# Substitutions in a minibinder against a BMC domain-containing protein

The target, a BMC domain-containing protein: MINLRQSAIGVLEVSYFANTVVVVDQALKAAQVELVSCHKRLGGKMCHTVLAGSTSGVEAAMEAARAAGRIVGEHNVKVAVTISNPHPQVLKLLNMIESHEAEKAAAGEKQTAADHKTGENPRDLKRERRTKNGRGN

The starting design, a 69-residue minibinder: SEEIMEEAVEVIEKYGLEGDPQMRIFKEYRERVLSAIRRGDDSRRVRNLFKLLQMLAENILESVEEMLN

Folding the sequences together gives this model.
């Protein structure tokens, strides 16, 4: 969720999701920014990530993200840019993207909670099965 | 949630996928974040890394399911 007091966003495009974790970690170490969203694309080969915070915080985070290219390969950090004072419509769009990601997480959580074993076998509550087949388990 | 990360680890280990750099990075960061939480670290960095790892766990589970089909 983007805080209404946030004055900047940082946009990252990083090859491969695992590289994104490393890059985002470096950015989070460098500044007090919040993860807004992360969308995997191309089967996880490209990730579009948005961070939010103060203008100076986001700038520091983007500098750290670009420097993380030394760790993940410079060509894997394709975009690391700051957008100051994003227009309210931009923030509204980003909140819509965040809601979409939350819906996907909730769908996975509901599928886990719908497992037969949660109410009938207390000893198996931890052992929830993730299943794609049938979705109606 | 933490459950989806546990499931991802179980799948990685069951199918011997630790040779994949993405799997190693996931497991390493999961251990770092959970260790930090156990020590009482509730920082913004740790919470945000936890959220990101949940998304990666979903990606891992989907990729393994595709591999099995």
């Amino acid at each position: 969720m983007i805080n209404l007091r946030q004055s900047a966003i940082g946009v990252l495009e990083v090859s491969y999701f695992a590289n994104t974790v490393v890059v985002v970690d470096q950015a989070l170490k460098a500044a007090q920014v919040e993860l807004v969203s992360c969308h995997k694309r191309l089967g996880g080969k490209m990730c579009h990530t948005v961070l939010a915070g103060s203008t100076s915080g986001v700038e520091a985070a983007m500098e750290a993200a670009r420097a993380a290219g030394r760790i993940v390969g410079e060509h894997n950090v394709k975009v690391a840019v700051t957008i100051s004072n994003p227009h309210p419509q931009v923030l509204k769009l980003l909140n819509m993207i965040e809601s979409h990601e939350a819906e996907k997480a909730a769908a996975g959580e509901k599928q886990t909670a719908a497992d037969h074993k949660t109410g009938e076998n207390p000893r198996d509550l931890k052992r929830e099965r993730r299943t794609k087949n049938g979705r109606g388990n | 949630s933490e459950e989806i990360m546990e499931e991802a680890v179980e799948v990685i280990e069951k199918y011997g996928l630790e040779g994949d750099p993405q799997m190693r990075i996931f497991k390493e960061y999961r251990e770092r974040v959970l260790s930090a939480i156990r020590r009482g670290d509730d920082s913004r960095r740790v919470r945000n890394l936890f959220k990101l790892l949940q998304m990666l766990a979903e990606n891992i589970l989907e990729s393994v399911e595709e591999m099995l089909n």

The site combines a hydrophobic patch (target Phe17, Val21, Val24, Leu28, Leu35 and Cys38) with charged neighbors (target Asp25, Lys29, Glu34 and Lys40). The binder meets it with helices 2 and 3. All structures and binding outcomes here come from computation, not measurement. Each candidate is built on the working design, the best so far, and compared with it.

## L61R

L61R is predicted to be harmless, and the working design stays. Neither side chain at this helix 3 position steadily touches the target. The pose shifts, and binder Arg44 trades its salt bridge with target Glu34 for a hydrogen bond to the target's Ala31 backbone.

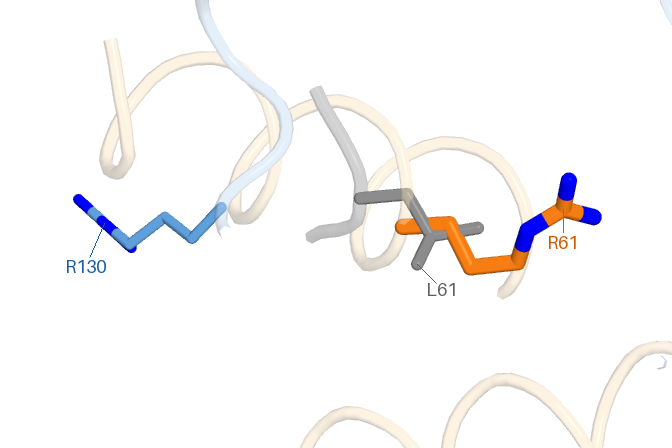
L61R with target Arg130, showing the old side chain in gray, the new one in orange and the target in blue. These views use one predicted model apiece and draw its polar contacts as dashes; the text follows the consensus of the predictions, so the two can differ.

## R45A

R45A is expected to hurt. Binder Arg45, on helix 3, forms a salt bridge with target Asp25 and rests against Leu28 and Lys29. Alanine keeps only the Leu28 contact. The bridge and packing apparently outweigh any repulsion between arginine and the target lysine.

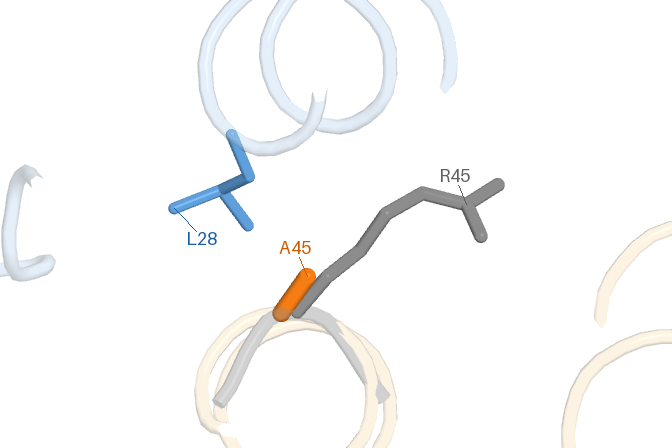
R45A with target Leu28.

## L52D

L52D gives a large predicted loss. Binder Leu52 sits mid-patch, against target Phe17, Val21, Val24, Leu35 and Cys38. With aspartate, the binder cannot be placed reliably, probably because burying a carboxylate among these side chains is costly.

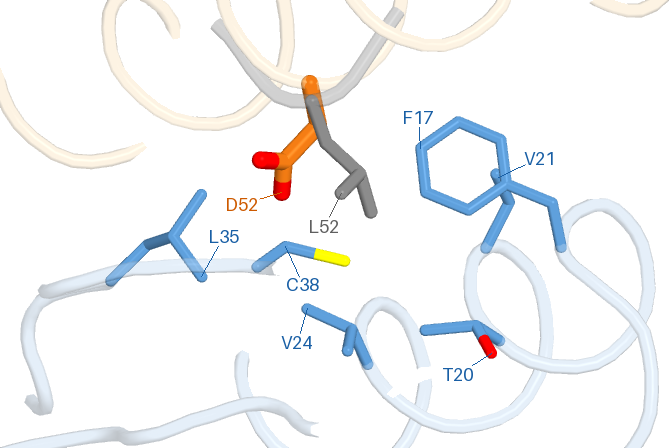
L52D overlaid on the working design's pose, with target Phe17, Val21, Val24, Leu35 and Cys38.

## E7F/L52K

The E7F/L52K candidate is expected to be a much weaker binder, again without a dependable pose. Binder Glu7, on helix 1, has no regular target contact. The substitutions are not separated, but a charge at 52 is the likelier cause, given the aspartate result.

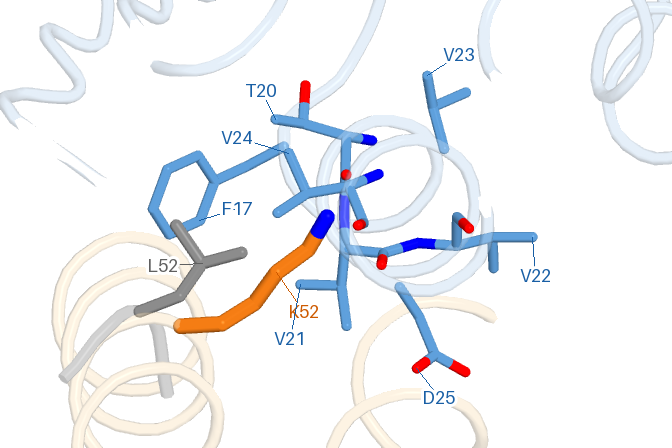
L52K overlaid on the working design's pose, with target Phe17, Val21, Val24 and Asp25.

## E58D

E58D leaves predicted binding about the same and is not kept. Neither acid holds a target contact from helix 3. In the shifted pose, binder Gln22 and Ile60 reach target Phe17, while binder Glu62 loses its salt bridge to target Lys40.

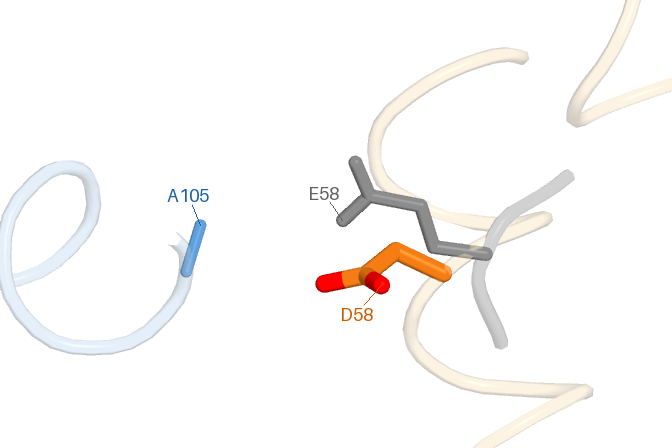
E58D with target Ala105.

## Y15L/L56E

For Y15L/L56E the predicted effect is positive, and this becomes the working design. Binder position 15, on helix 1, stays off the interface. Binder Glu56 still lies against target Phe17, as leucine did, and replaces binder Glu62 as the salt-bridge partner of target Lys40. Binder Phe26 and Leu53 also settle onto Phe17. Glutamate plausibly suits this border between ring and charge, though Y15L may contribute.

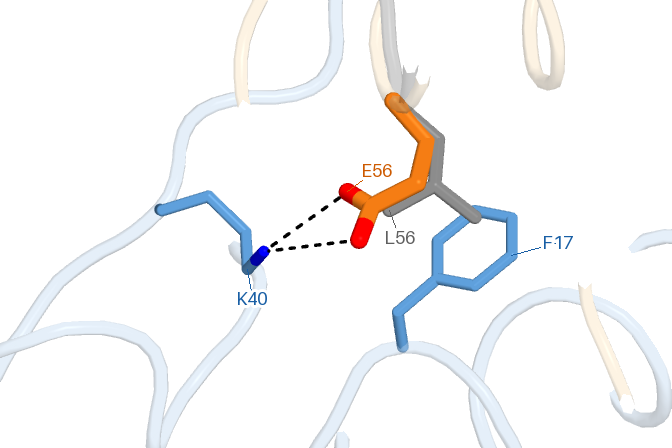
L56E with target Phe17 and Lys40.

## R45S/M55K

R45S/M55K is predicted to be very harmful. Like alanine, binder Ser45 keeps target Leu28 but loses the Asp25 salt bridge. On the same helix, binder Met55 covers target Leu35 and Cys38, whereas lysine only grazes Cys38. A charge beside the hydrophobic patch may compound the missing bridge.

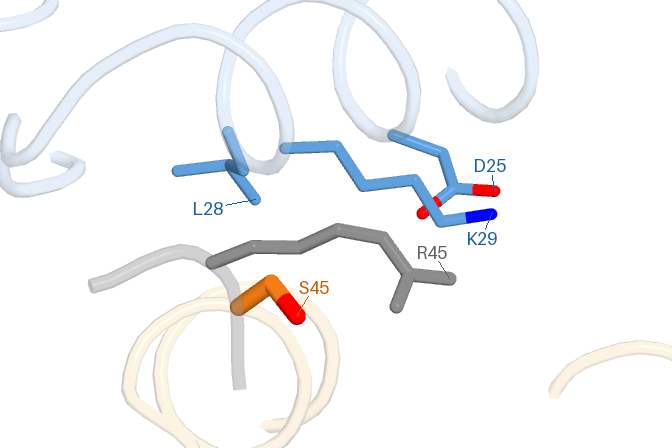
R45S with target Asp25, Leu28 and Lys29.

## N48H

N48H brings a large predicted loss. Yet histidine reproduces the contacts of binder Asn48 on helix 3: packing against target Leu28, Glu34 and Leu35, and hydrogen bonds to Glu34 and the Leu35 backbone. Local contacts therefore do not explain the result. The ring may displace the binder, since its Gln22 and Phe26 lose contacts with target Phe17.

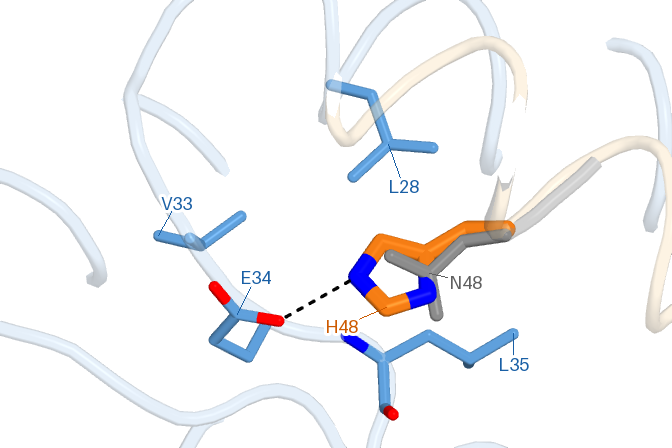
N48H with target Leu28, Val33, Glu34 and Leu35.

## N59D

N59D is expected to help and is carried forward. Binder Asn59, on helix 3, simply rests on target Lys40, while aspartate forms a salt bridge with it, a likely source of the gain. As the pose moves, binder Ser1 reaches target Glu109, and binder Glu58 hydrogen-bonds to the target's Ala105 backbone.

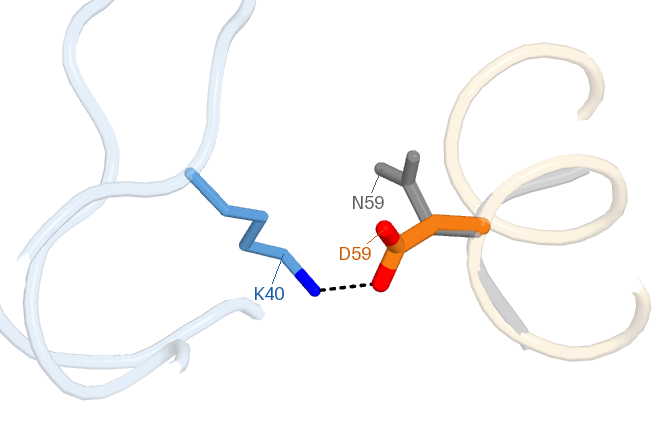
N59D with target Lys40.

## D59Y

With D59Y the predicted effect is positive, so tyrosine enters the working design. Binder Tyr59 gives up the salt bridge, lying against target Lys40 and hydrogen-bonding to the backbone of target Gly43. A ring can cover a lysine's aliphatic stem, which may be worth more when binder Glu56 already pairs with the charge.

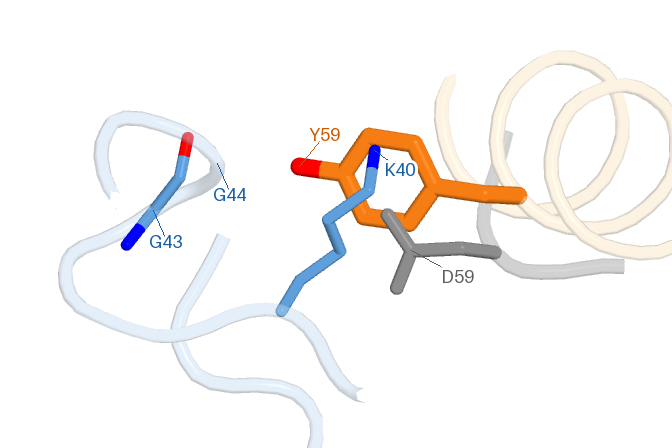
D59Y with target Lys40, Gly43 and Gly44.

## E56N/S63K

E56N/S63K is expected to hurt badly. Binder Asn56 keeps target Phe17 but loses the Lys40 salt bridge, while binder Lys63 brushes target Gly43, where serine had no steady contact. Further along helix 3, the bridges from binder Arg47 to target Glu34 and binder Lys51 to target Glu98 also go. Losing the acid at 56 is a plausible cause, but it is not isolated.

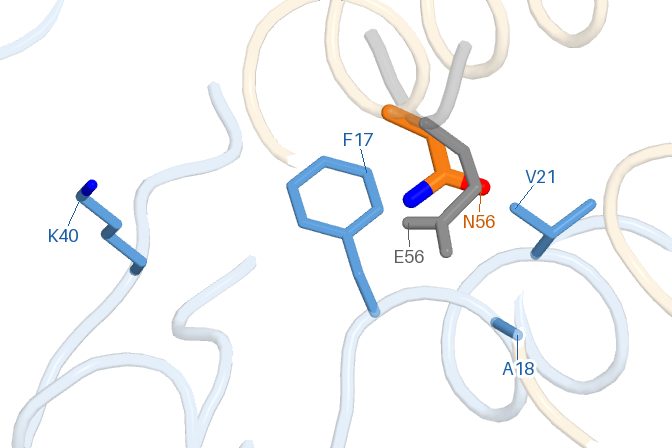
E56N with target Phe17, Ala18, Val21 and Lys40.

## Q22D/S63K

Q22D/S63K yields a predicted gain, and both substitutions are kept. On helix 2, binder Asp22 retains glutamine's hydrogen bonds to the backbone of target Phe17 and Ala18, but packs against Phe17 instead of Tyr16 and Ala18. A carboxylate is a good acceptor for backbone amides near the start of a helix, which may help here. Binder Lys63 makes no lasting contact. Its share is unknown, but its tolerance here points toward E56N in the previous loss.

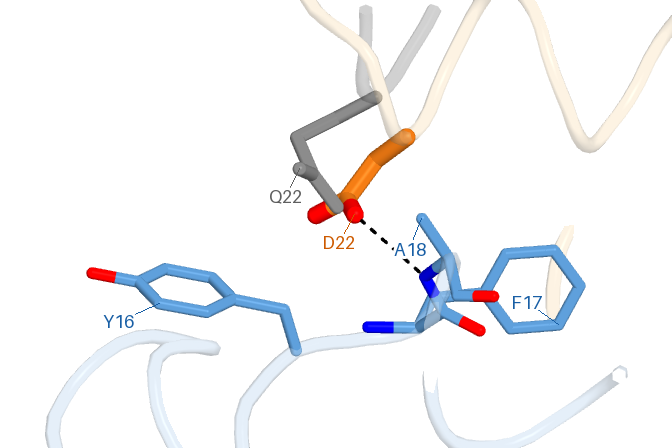
Q22D with target Tyr16, Phe17 and Ala18.

## Y29Q/N69Q

The predicted effect of Y29Q/N69Q is strongly negative. Binder Tyr29, on helix 2, spans target Val21, Val22 and Asp25 and hydrogen-bonds to the aspartate. Glutamine reaches only Val21. Binder Arg32 now pairs with target Asp25, but comes near the like charge of target Lys29. The binder's terminal residue 69 stays clear of the target, so the missing tyrosine is the likelier cause.

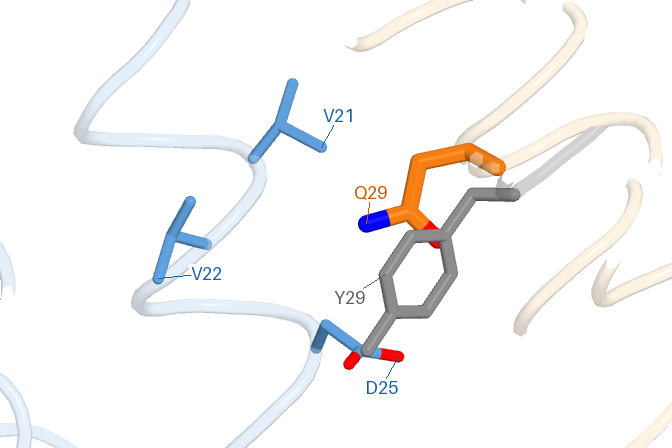
Y29Q with target Val21, Val22 and Asp25.

## I25F/R44N

I25F/R44N is expected to make a weaker binder. On helix 2, binder Phe25 extends isoleucine's contact with target Ala18 to Phe17 and Val21. On helix 3, binder Asn44 loses arginine's salt bridge to target Glu34 and hydrogen bond to Gln32, bonding instead to the Val33 backbone. Binder Lys51 picks up target Glu34, but binder Asn48 loses its hydrogen bond there. Either substitution could be responsible.

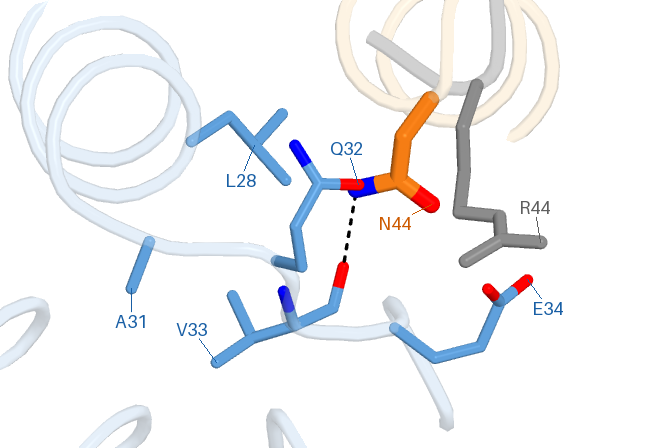
R44N with target Gln32, Val33 and Glu34.

## M55L

M55L is predicted to be neutral, and methionine stays. Binder Leu55 loses methionine's packing on target Leu35 and only skims Cys38. That packing seems dispensable, so any harm from lysine here more likely reflects its charge.

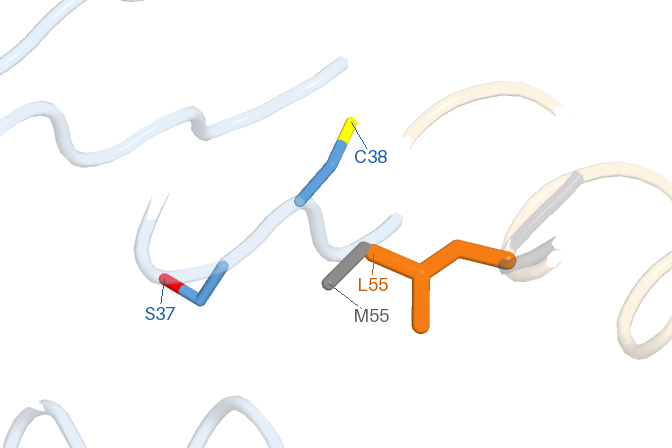
M55L with target Ser37 and Cys38.

## N48R

N48R produces a predicted loss. Binder Arg48 keeps target Leu28 and gains a salt bridge to Glu34, but gives up asparagine's packing and backbone hydrogen bond at Leu35. Taken with histidine, this suggests that a compact side chain fits best against this target strand.

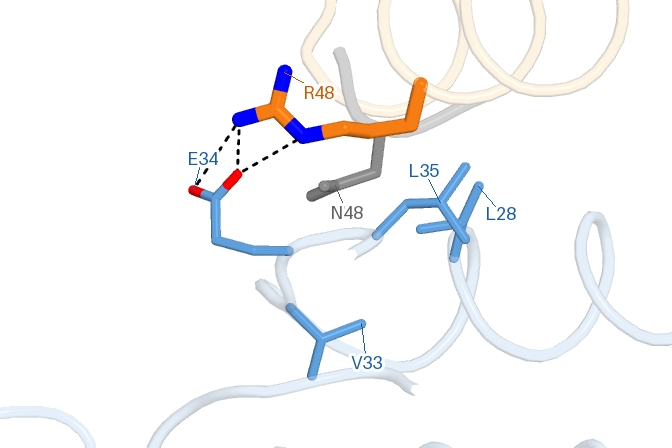
N48R with target Leu28, Val33, Glu34 and Leu35.

## Y59F

Y59F makes essentially no predicted difference, and tyrosine is retained. Binder Phe59 lies against target Lys40 and Gly44 without the hydrogen bond to Gly43. The ring, more than the hydroxyl, thus appears to account for tyrosine's advantage.

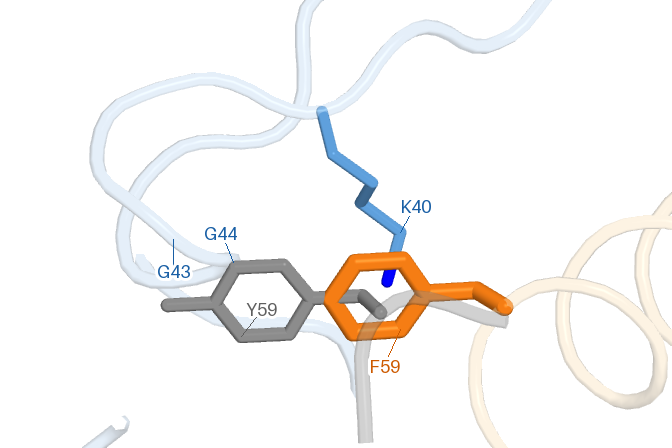
Y59F with target Lys40, Gly43 and Gly44.

## The final design

The best design overall carries Y15L/Q22D/L56E/N59Y/S63K. Its interface is modelled with confidence, and it is expected to be a much stronger binder than the starting design.

Final sequence: SEEIMEEAVEVIEKLGLEGDPDMRIFKEYRERVLSAIRRGDDSRRVRNLFKLLQMEAEYILEKVEEMLN

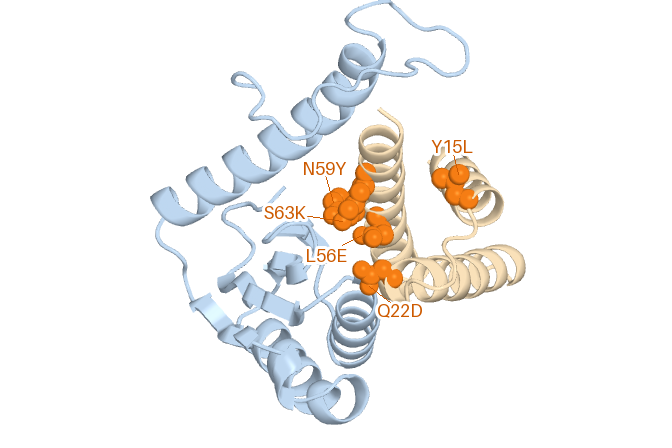
The final complex, with the target in pale blue, the binder in pale orange and side chains that differ from the start as orange spheres.

## What this target wants

The predictions favor a hydrophobic center with matched polar edges. Binder Leu52 fills the patch around target Phe17, Val21 and Leu35, and a charge there is best avoided. At one edge, they favor binder Arg45 and Tyr29 around target Asp25, and the compact Asn48 against the target's Leu35 backbone, rather than histidine or arginine. At the other, they favor an aromatic ring at binder position 59 on target Lys40.

The predictions also support binder Glu56 bridging to target Lys40, binder Asp22 at the target's Phe17 and Ala18 backbone, and binder Arg44 beside target Glu34, though each was changed only in a pair. Binder position 55 accepts methionine or leucine, while the conservative change at 58 and arginine at 61 bring no predicted benefit. A new salt bridge is not enough by itself if it costs the packing and backbone bonding already in place.